Tuning a minibinder against a bacterial STAS domain protein

The target is a bacterial STAS domain-containing protein: MYKLKMDASKNRLYITMVGFFNYEEIKKWSDETIAMTKKLKPGYAVITDISQFKPTTPEGTKEIERVQVYFKTSGVGTGVRVVGDNVLSALQFKRMSVISGYDPINMATLAEAEKLLDSQK

The starting design is a 69-residue minibinder: NKISENDIFFFKILRRIQELLKEAKENGDDEEFEKALQVYFVLLDFFDDGPDEEDLQILEKVLDEYFGQ

The predicted pose of the binder on its target:
């Protein structure tokens, strides 16, 4: 399951991803994420919480890469990835980030991510 | 040139995970199957873009935590 939340006043997108995704689920997520991101201004921030995400299939990684390429090419400012203790999913996302060129900062908690982004005002 | 140490290590892990998936399925061990499946999906990424040394170190740590070696 996933949750998307936009805070237009902070020019910020919140992404939460939990569990295993099949291709249909990840495709729906990728399309919705890109559509929501288009409503933000260049220089927007993104927090992606993968602390409860489980590694996805090769088709799933391609969809996540497509979103990351969109972030990179549409003018994302600061990206943050909330990983908790989830080293496997963090590894998979790191490898996708190398491919896409979208290079977010990994942090343990959502609170740390918000503190970082709030301090950049 | 020769097969690298990283390639040998990668294929050893892949074979072990395939065996773990088969055994967990046969035994009906859903928890073990899910752990092995997560690692298996990460290993599939390595076919497209080979692992670097850091990738393998992380994977080795996870295998020890999940399966005791």
């Amino acid at each position: 399951m996933y949750k998307l939340k936009m805070d237009a006043s902070k020019n910020r997108l919140y992404i939460t991803m939990v569990g295993f995704f099949n291709y249909e689920e990840i495709k729906k997520w990728s399309d919705e994420t890109i559509a929501m991101t288009k409503k933000l201004k260049p220089g927007y921030a993104v927090i992606t919480d993968i602390s409860q995400f489980k590694p996805t299939t090769p088709e799933g990684t391609k969809e996540i890469e497509r979103v990351q390429v969109y972030f990179k090419t549409s003018g994302v400012g600061t990206g943050v990835r909330v990983v908790g203790d989830n080293v496997l999913s963090a590894l998979q996302f790191k490898r996708m980030s190398v491919i896409s060129g979208y290079d977010p900062i990994n942090m343990a908690t959502l609170a740390e991510a918000e503190k970082l982004l709030d301090s950049q005002k | 040139n020769k097969i690298s140490e990283n390639d040998i290590f990668f294929f050893k892990i892949l074979r072990r995970i395939q065996e773990l998936l088969k055994e967990a399925k046969e035994n009906g061990d859903d928890e073990e199957f899910e752990k092995a499946l997560q690692v298996y999906f990460v290993l599939l990424d390595f076919f497209d873009d080979g692992p670097d040394e850091e990738d393998l170190q992380i994977l080795e740590k996870v295998l020890d935590e999940y399966f005791g070696q």

The binder docks through its second and third helices. Helix 2 lies along the target's loop residues F20 and K54 to T57 and reaches toward Q92 and R95. Helix 3 covers the target's L88 and L91 and sets acidic side chains against its K94 and R95. Nothing here has been made or assayed, so all structures and binding effects are predictions.

Each variant is compared with the parent sequence, the best design so far. Swapped residues always belong to the binder.

1. L44→Q/D45→W. L44 rests on target P58, while D45 hydrogen-bonds to target Q92 and, through a backbone bond, R95. Predicted affinity falls. Q44 still meets P58 and W45 spreads over the target's E65, R95, M96 and I99, but the hydrogen bonds vanish and binder E34 and Q38 leave target F20. Added bulk seems a poor trade for polar pairing.

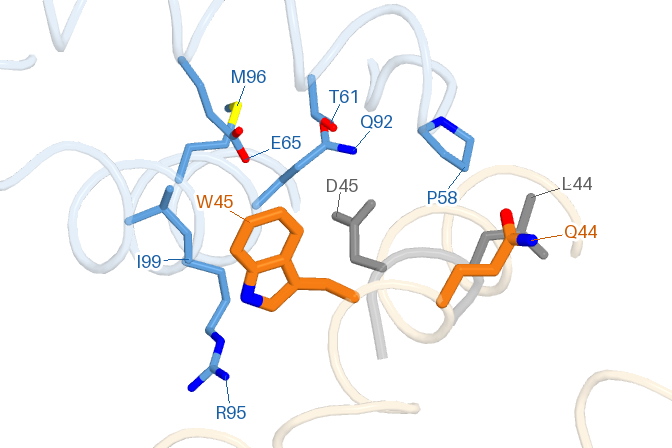
D45→W and L44→Q near target P58, Q92 and R95, with old side chains gray, new ones orange and target residues blue. In every panel, a dashed line is a polar contact in that particular model; the text counts only contacts that most of the models share.

2. V39→L/D49→E. V39 grazes target L88, and D49 makes a backbone hydrogen bond with target R95. Predicted binding is essentially unchanged, and the parent stays. L39 settles against L88 and E49 against target I99, perhaps offsetting the loss of the R95 bond and of binder E34's salt bridge to target K54.

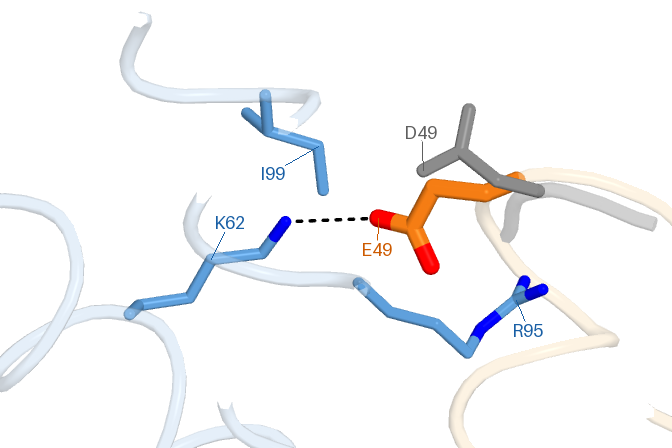
D49→E beside target K62, R95 and I99.

3. V42→A/E54→N. V42 sits against target P55 and L88, and E54 forms a salt bridge with target K94. The variant underperforms badly in silico. No reliable docked arrangement emerges, so one can only infer that trimming a nonpolar contact, removing a charge, or both together undermine the fit.

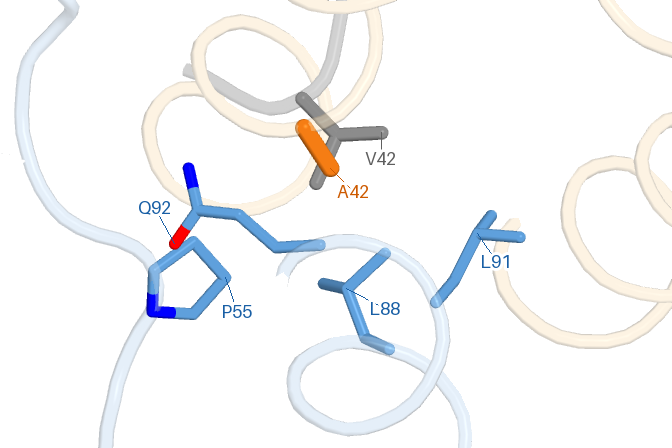
V42→A amid target P55, L88, L91 and Q92.

4. F46→Y/D48→G. F46 leans on target R95, while D48 only brushes target K62. Predicted affinity falls sharply, and the binder's placement becomes uncertain. Glycine may loosen helix 2, or tyrosine's hydroxyl may be hard to accommodate.

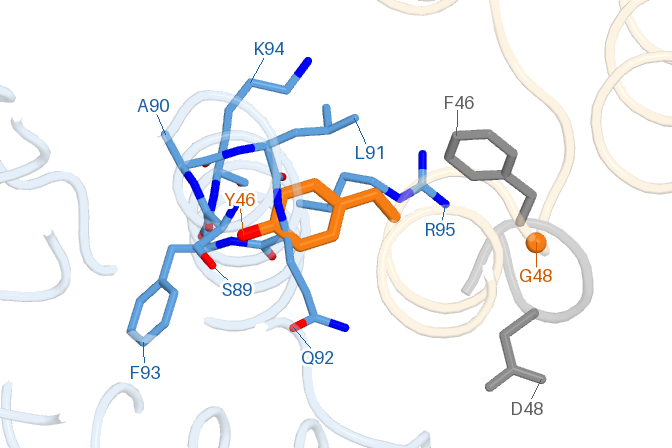
F46→Y and D48→G, overlaid on the parent's pose, near target L91, Q92, K94 and R95.

5. F46→D/D55→Y. Both old residues contact target R95; D55 forms salt bridges with it and K94, and also touches target L91. Predicted binding is reduced. D46 finds a salt bridge to target K62 and a backbone bond to R95, but Y55 retains only L91, and binder L44 leaves target P58. The new pairing probably cannot replace the aspartate's hold on the basic patch.

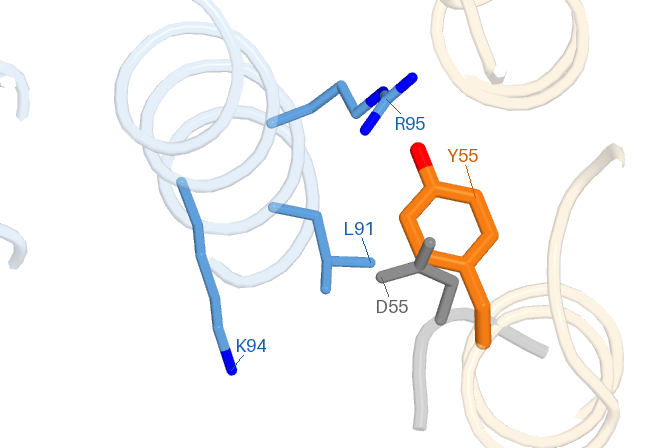
D55→Y facing target L91, K94 and R95.

6. F46→K/D55→Q. These swaps replace the ring on target R95 and the acid paired with target K94 and R95. They are predicted to destabilize the complex severely, leaving no trustworthy pose. Adding a positive charge while removing a negative one plausibly works against this basic surface.

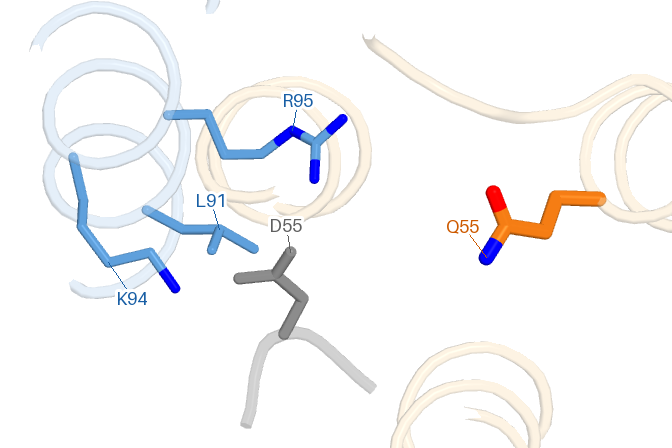
D55→Q, overlaid on the parent's pose, with target L91, K94 and R95.

7. F46→W/E54→Y. In the parent, F46 lies against target R95 and E54 pairs with target K94. This variant underperforms in silico. W46 keeps the R95 contact, but Y54 hardly reaches K94, and binder E34 and Q38 slip off target F20. The missing salt bridge or the larger ring could be responsible.

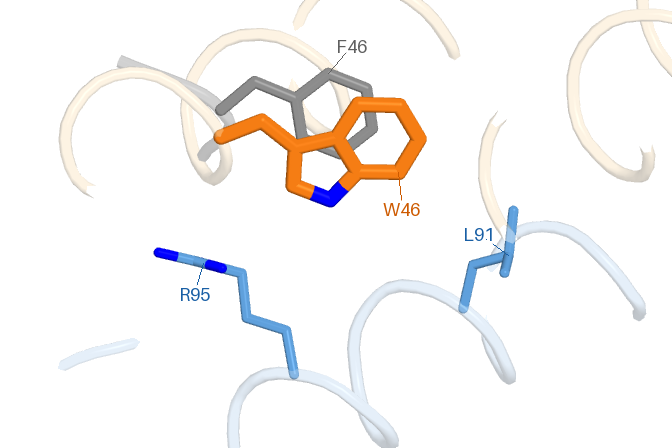
F46→W next to target L91 and R95.

8. V42→Y/E54→Y. V42 nestles against target P55 and L88, while E54 supplies a salt bridge to target K94. Predicted affinity drops steeply. Y42 gives up P55 and extends across the target's L88, L91, Q92 and R95, while Y54 finds no lasting partner. Binder D55 also loses L91 and K94, suggesting that the bulky ring at 42 crowds helix 3 away.

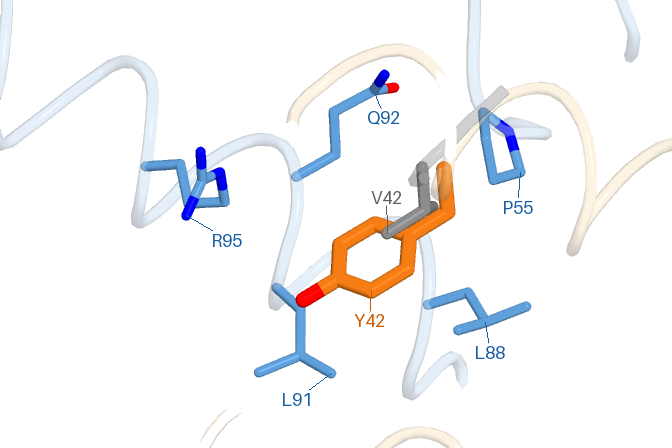
V42→Y among target P55, L88, L91, Q92 and R95.

9. P51→T/Y66→H. P51, in the loop between the binding helices, skims target R95, and Y66 rests on target L88. Predicted binding is improved, and this variant becomes the parent sequence. Neither new residue contacts the target consistently. Instead, the backbone bond to R95 passes from binder D49 to G50, and D49 moves against target I99, despite approaching the like-charged E65. Replacing the rigid proline may let the loop settle, though Y66→H could also contribute.

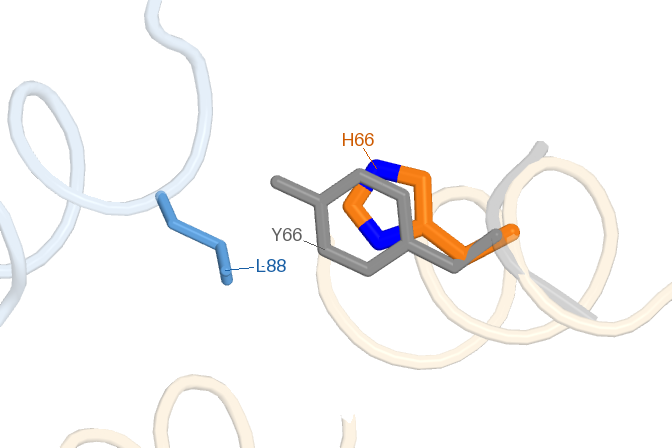
Y66→H near target L88.

10. L44→Y/F46→L. L44 covers target P58, and F46 meets target R95. Predicted binding is greatly reduced. The new side chains keep those partners, while binder F41 loses target F20 and D49 regains its backbone bond to R95. The contacts do little to explain so large a drop.

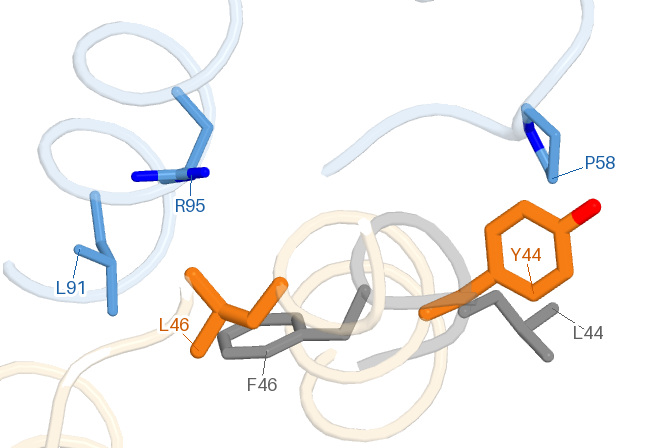
F46→L and L44→Y with target P58, L91 and R95.

11. F41→S/I58→F. F41 spans the target's F20, P55, T56 and T57, and I58 lies on target L91. The variant underperforms by a wide margin in silico, with no dependable pose. Serine may be too short to engage the loop, or phenylalanine too large to fit over L91.

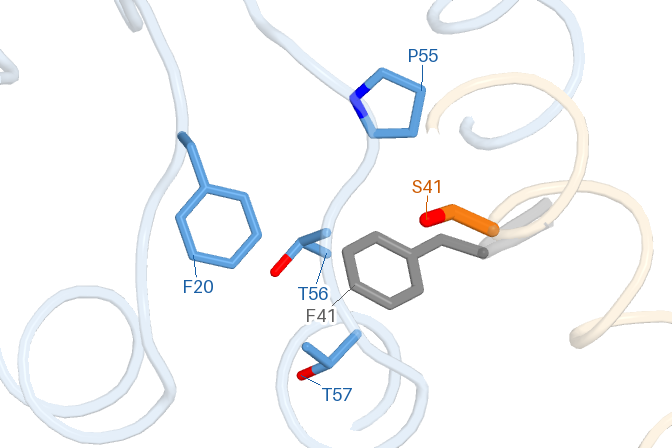
F41→S opposite target F20, P55, T56 and T57.

12. Q38→R/F46→L. Q38 lies along target K54 and P55, and F46 against target R95. Predicted affinity falls a long way. R38 shifts from K54 toward target F20, and L46 touches target L91 as well as R95. Binder F41 and L44 lose target P55 and P58, respectively. Repulsion between arginine and K54 may displace helix 2, although F46→L was also part of variant 10's decline.

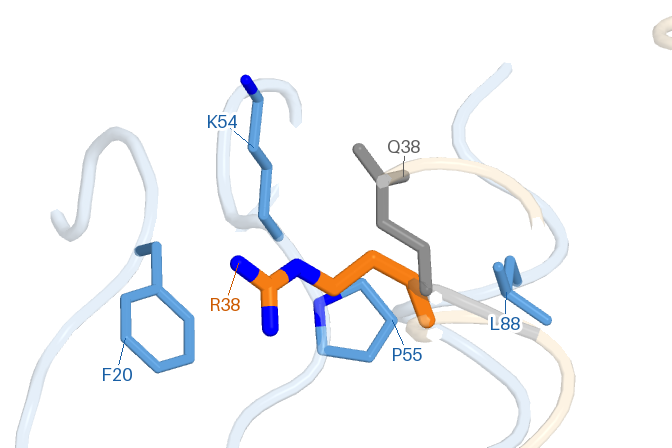
Q38→R near target F20, K54, P55 and L88.

13. E34→D/F41→N. E34 forms a salt bridge with target K54, and F41 covers target F20 and P55 to T57. Predicted affinity rises, making this the new parent sequence. D34 preserves the salt bridge. N41 gives up F20 and T57 but stays against P55 and T56, and hydrogen-bonds to the P55 backbone. An amide may suit the loop's exposed backbone better than a ring does, though the shorter acid at 34 may share the credit.

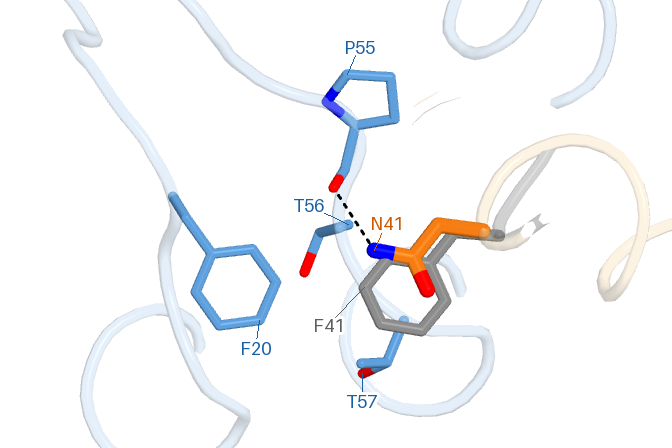
F41→N alongside target F20, P55, T56 and T57.

14. D45→L/D55→S. D45 hydrogen-bonds to target Q92, while D55 touches target L91 and pairs with K94 and R95. The swaps are predicted to destabilize the complex markedly. L45 contacts the target's T61, Q92, R95 and M96, but S55 is left with only a glancing touch on L91. The salt bridge that binder D49 makes with target K62 in the parent also disappears. Nonpolar contact apparently cannot compensate for the lost acids.

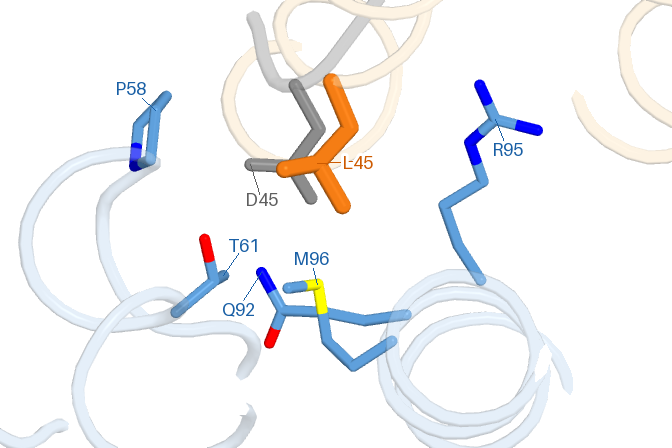
D45→L surrounded by target P58, T61, Q92, R95 and M96.

15. Q38→M/D45→S. Q38 contacts target K54 and P55, and D45 bonds to target Q92. Predicted binding is much reduced. M38 and S45 preserve these interactions, yet the binder's D34 and D49 lose their salt bridges to target K54 and K62. A hydrogen bond to Q92 is evidently not enough, and the charge at 45 may matter.

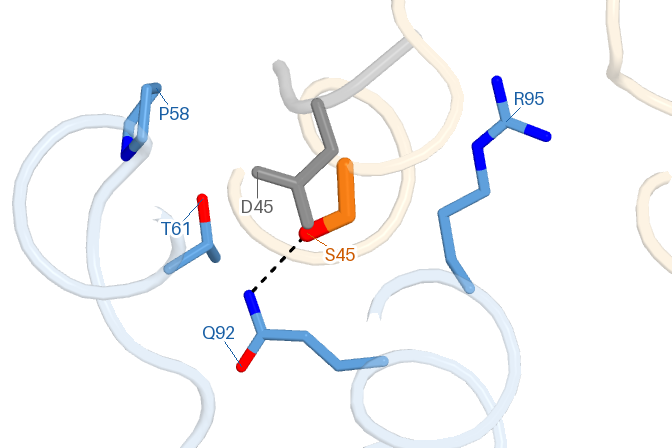
D45→S with target P58, T61, Q92 and R95.

16. V39→I/D45→S. V39 now rests on target L88, and D45 is hydrogen-bonded to target Q92. In silico, the variant underperforms heavily. The replacements keep their partners, but binder D55 loses its salt bridge to target R95. Serine's presence in this decline and the previous one suggests a need for aspartate at 45, although neither variant isolates it.

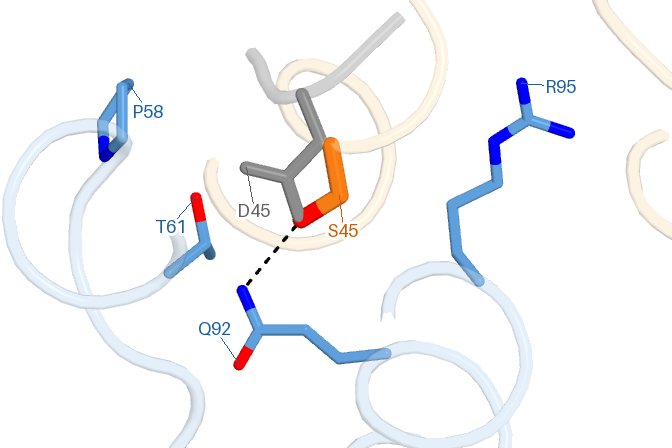
D45→S close to target T61, Q92 and R95.

17. F46→Y/V62→I. F46 leans against target R95, and V62 against target V87 and L88. Predicted affinity falls substantially. Those contacts persist, but binder N41 no longer nestles against target P55, and D49 loses target K62. Slightly larger side chains may shift a snug interface, though the contacts do not reveal which swap is responsible.

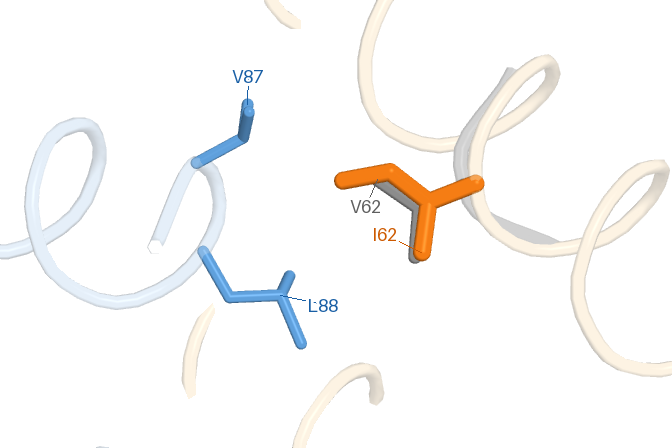
V62→I beside target V87 and L88.

The best design overall is variant 13, which carries P51→T/Y66→H/E34→D/F41→N. It far outperforms the starting design in silico, and its interface is predicted with confidence.

Its sequence is: NKISENDIFFFKILRRIQELLKEAKENGDDEEFDKALQVYNVLLDFFDDGTDEEDLQILEKVLDEHFGQ

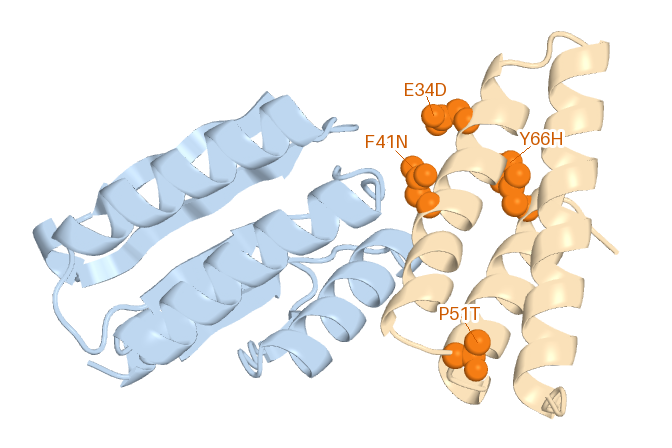
The final complex, with the target pale blue, the binder pale orange and side chains that differ from the start as orange spheres.

The predictions favor a compact nonpolar core bordered by acids, although paired swaps leave each position's role an inference. The target's L88 and L91, with neighboring V87, are covered by modest aliphatic side chains: binder V39, V42, I58, L59 and V62. Its basic residues take carboxylates, with binder D55 facing K94 and R95, D34 facing K54, and D49 facing K62. Binder D45 bonds to target Q92, while F46 and the G50 backbone hold R95. Along the target's P55 loop, the favored arrangement has binder Q38, an amide at 41 that bonds to the backbone, and L44 on the adjacent P58. The binder needs neither proline at 51 nor tyrosine at 66.

The predictions argue against removing the binder's acids at 45, 54 or 55, replacing L44 or F46, shrinking or enlarging V42, or placing positive charges near the target's lysines and arginine. Touching more target residues is no advantage in these models when it comes at the cost of the charge pairs.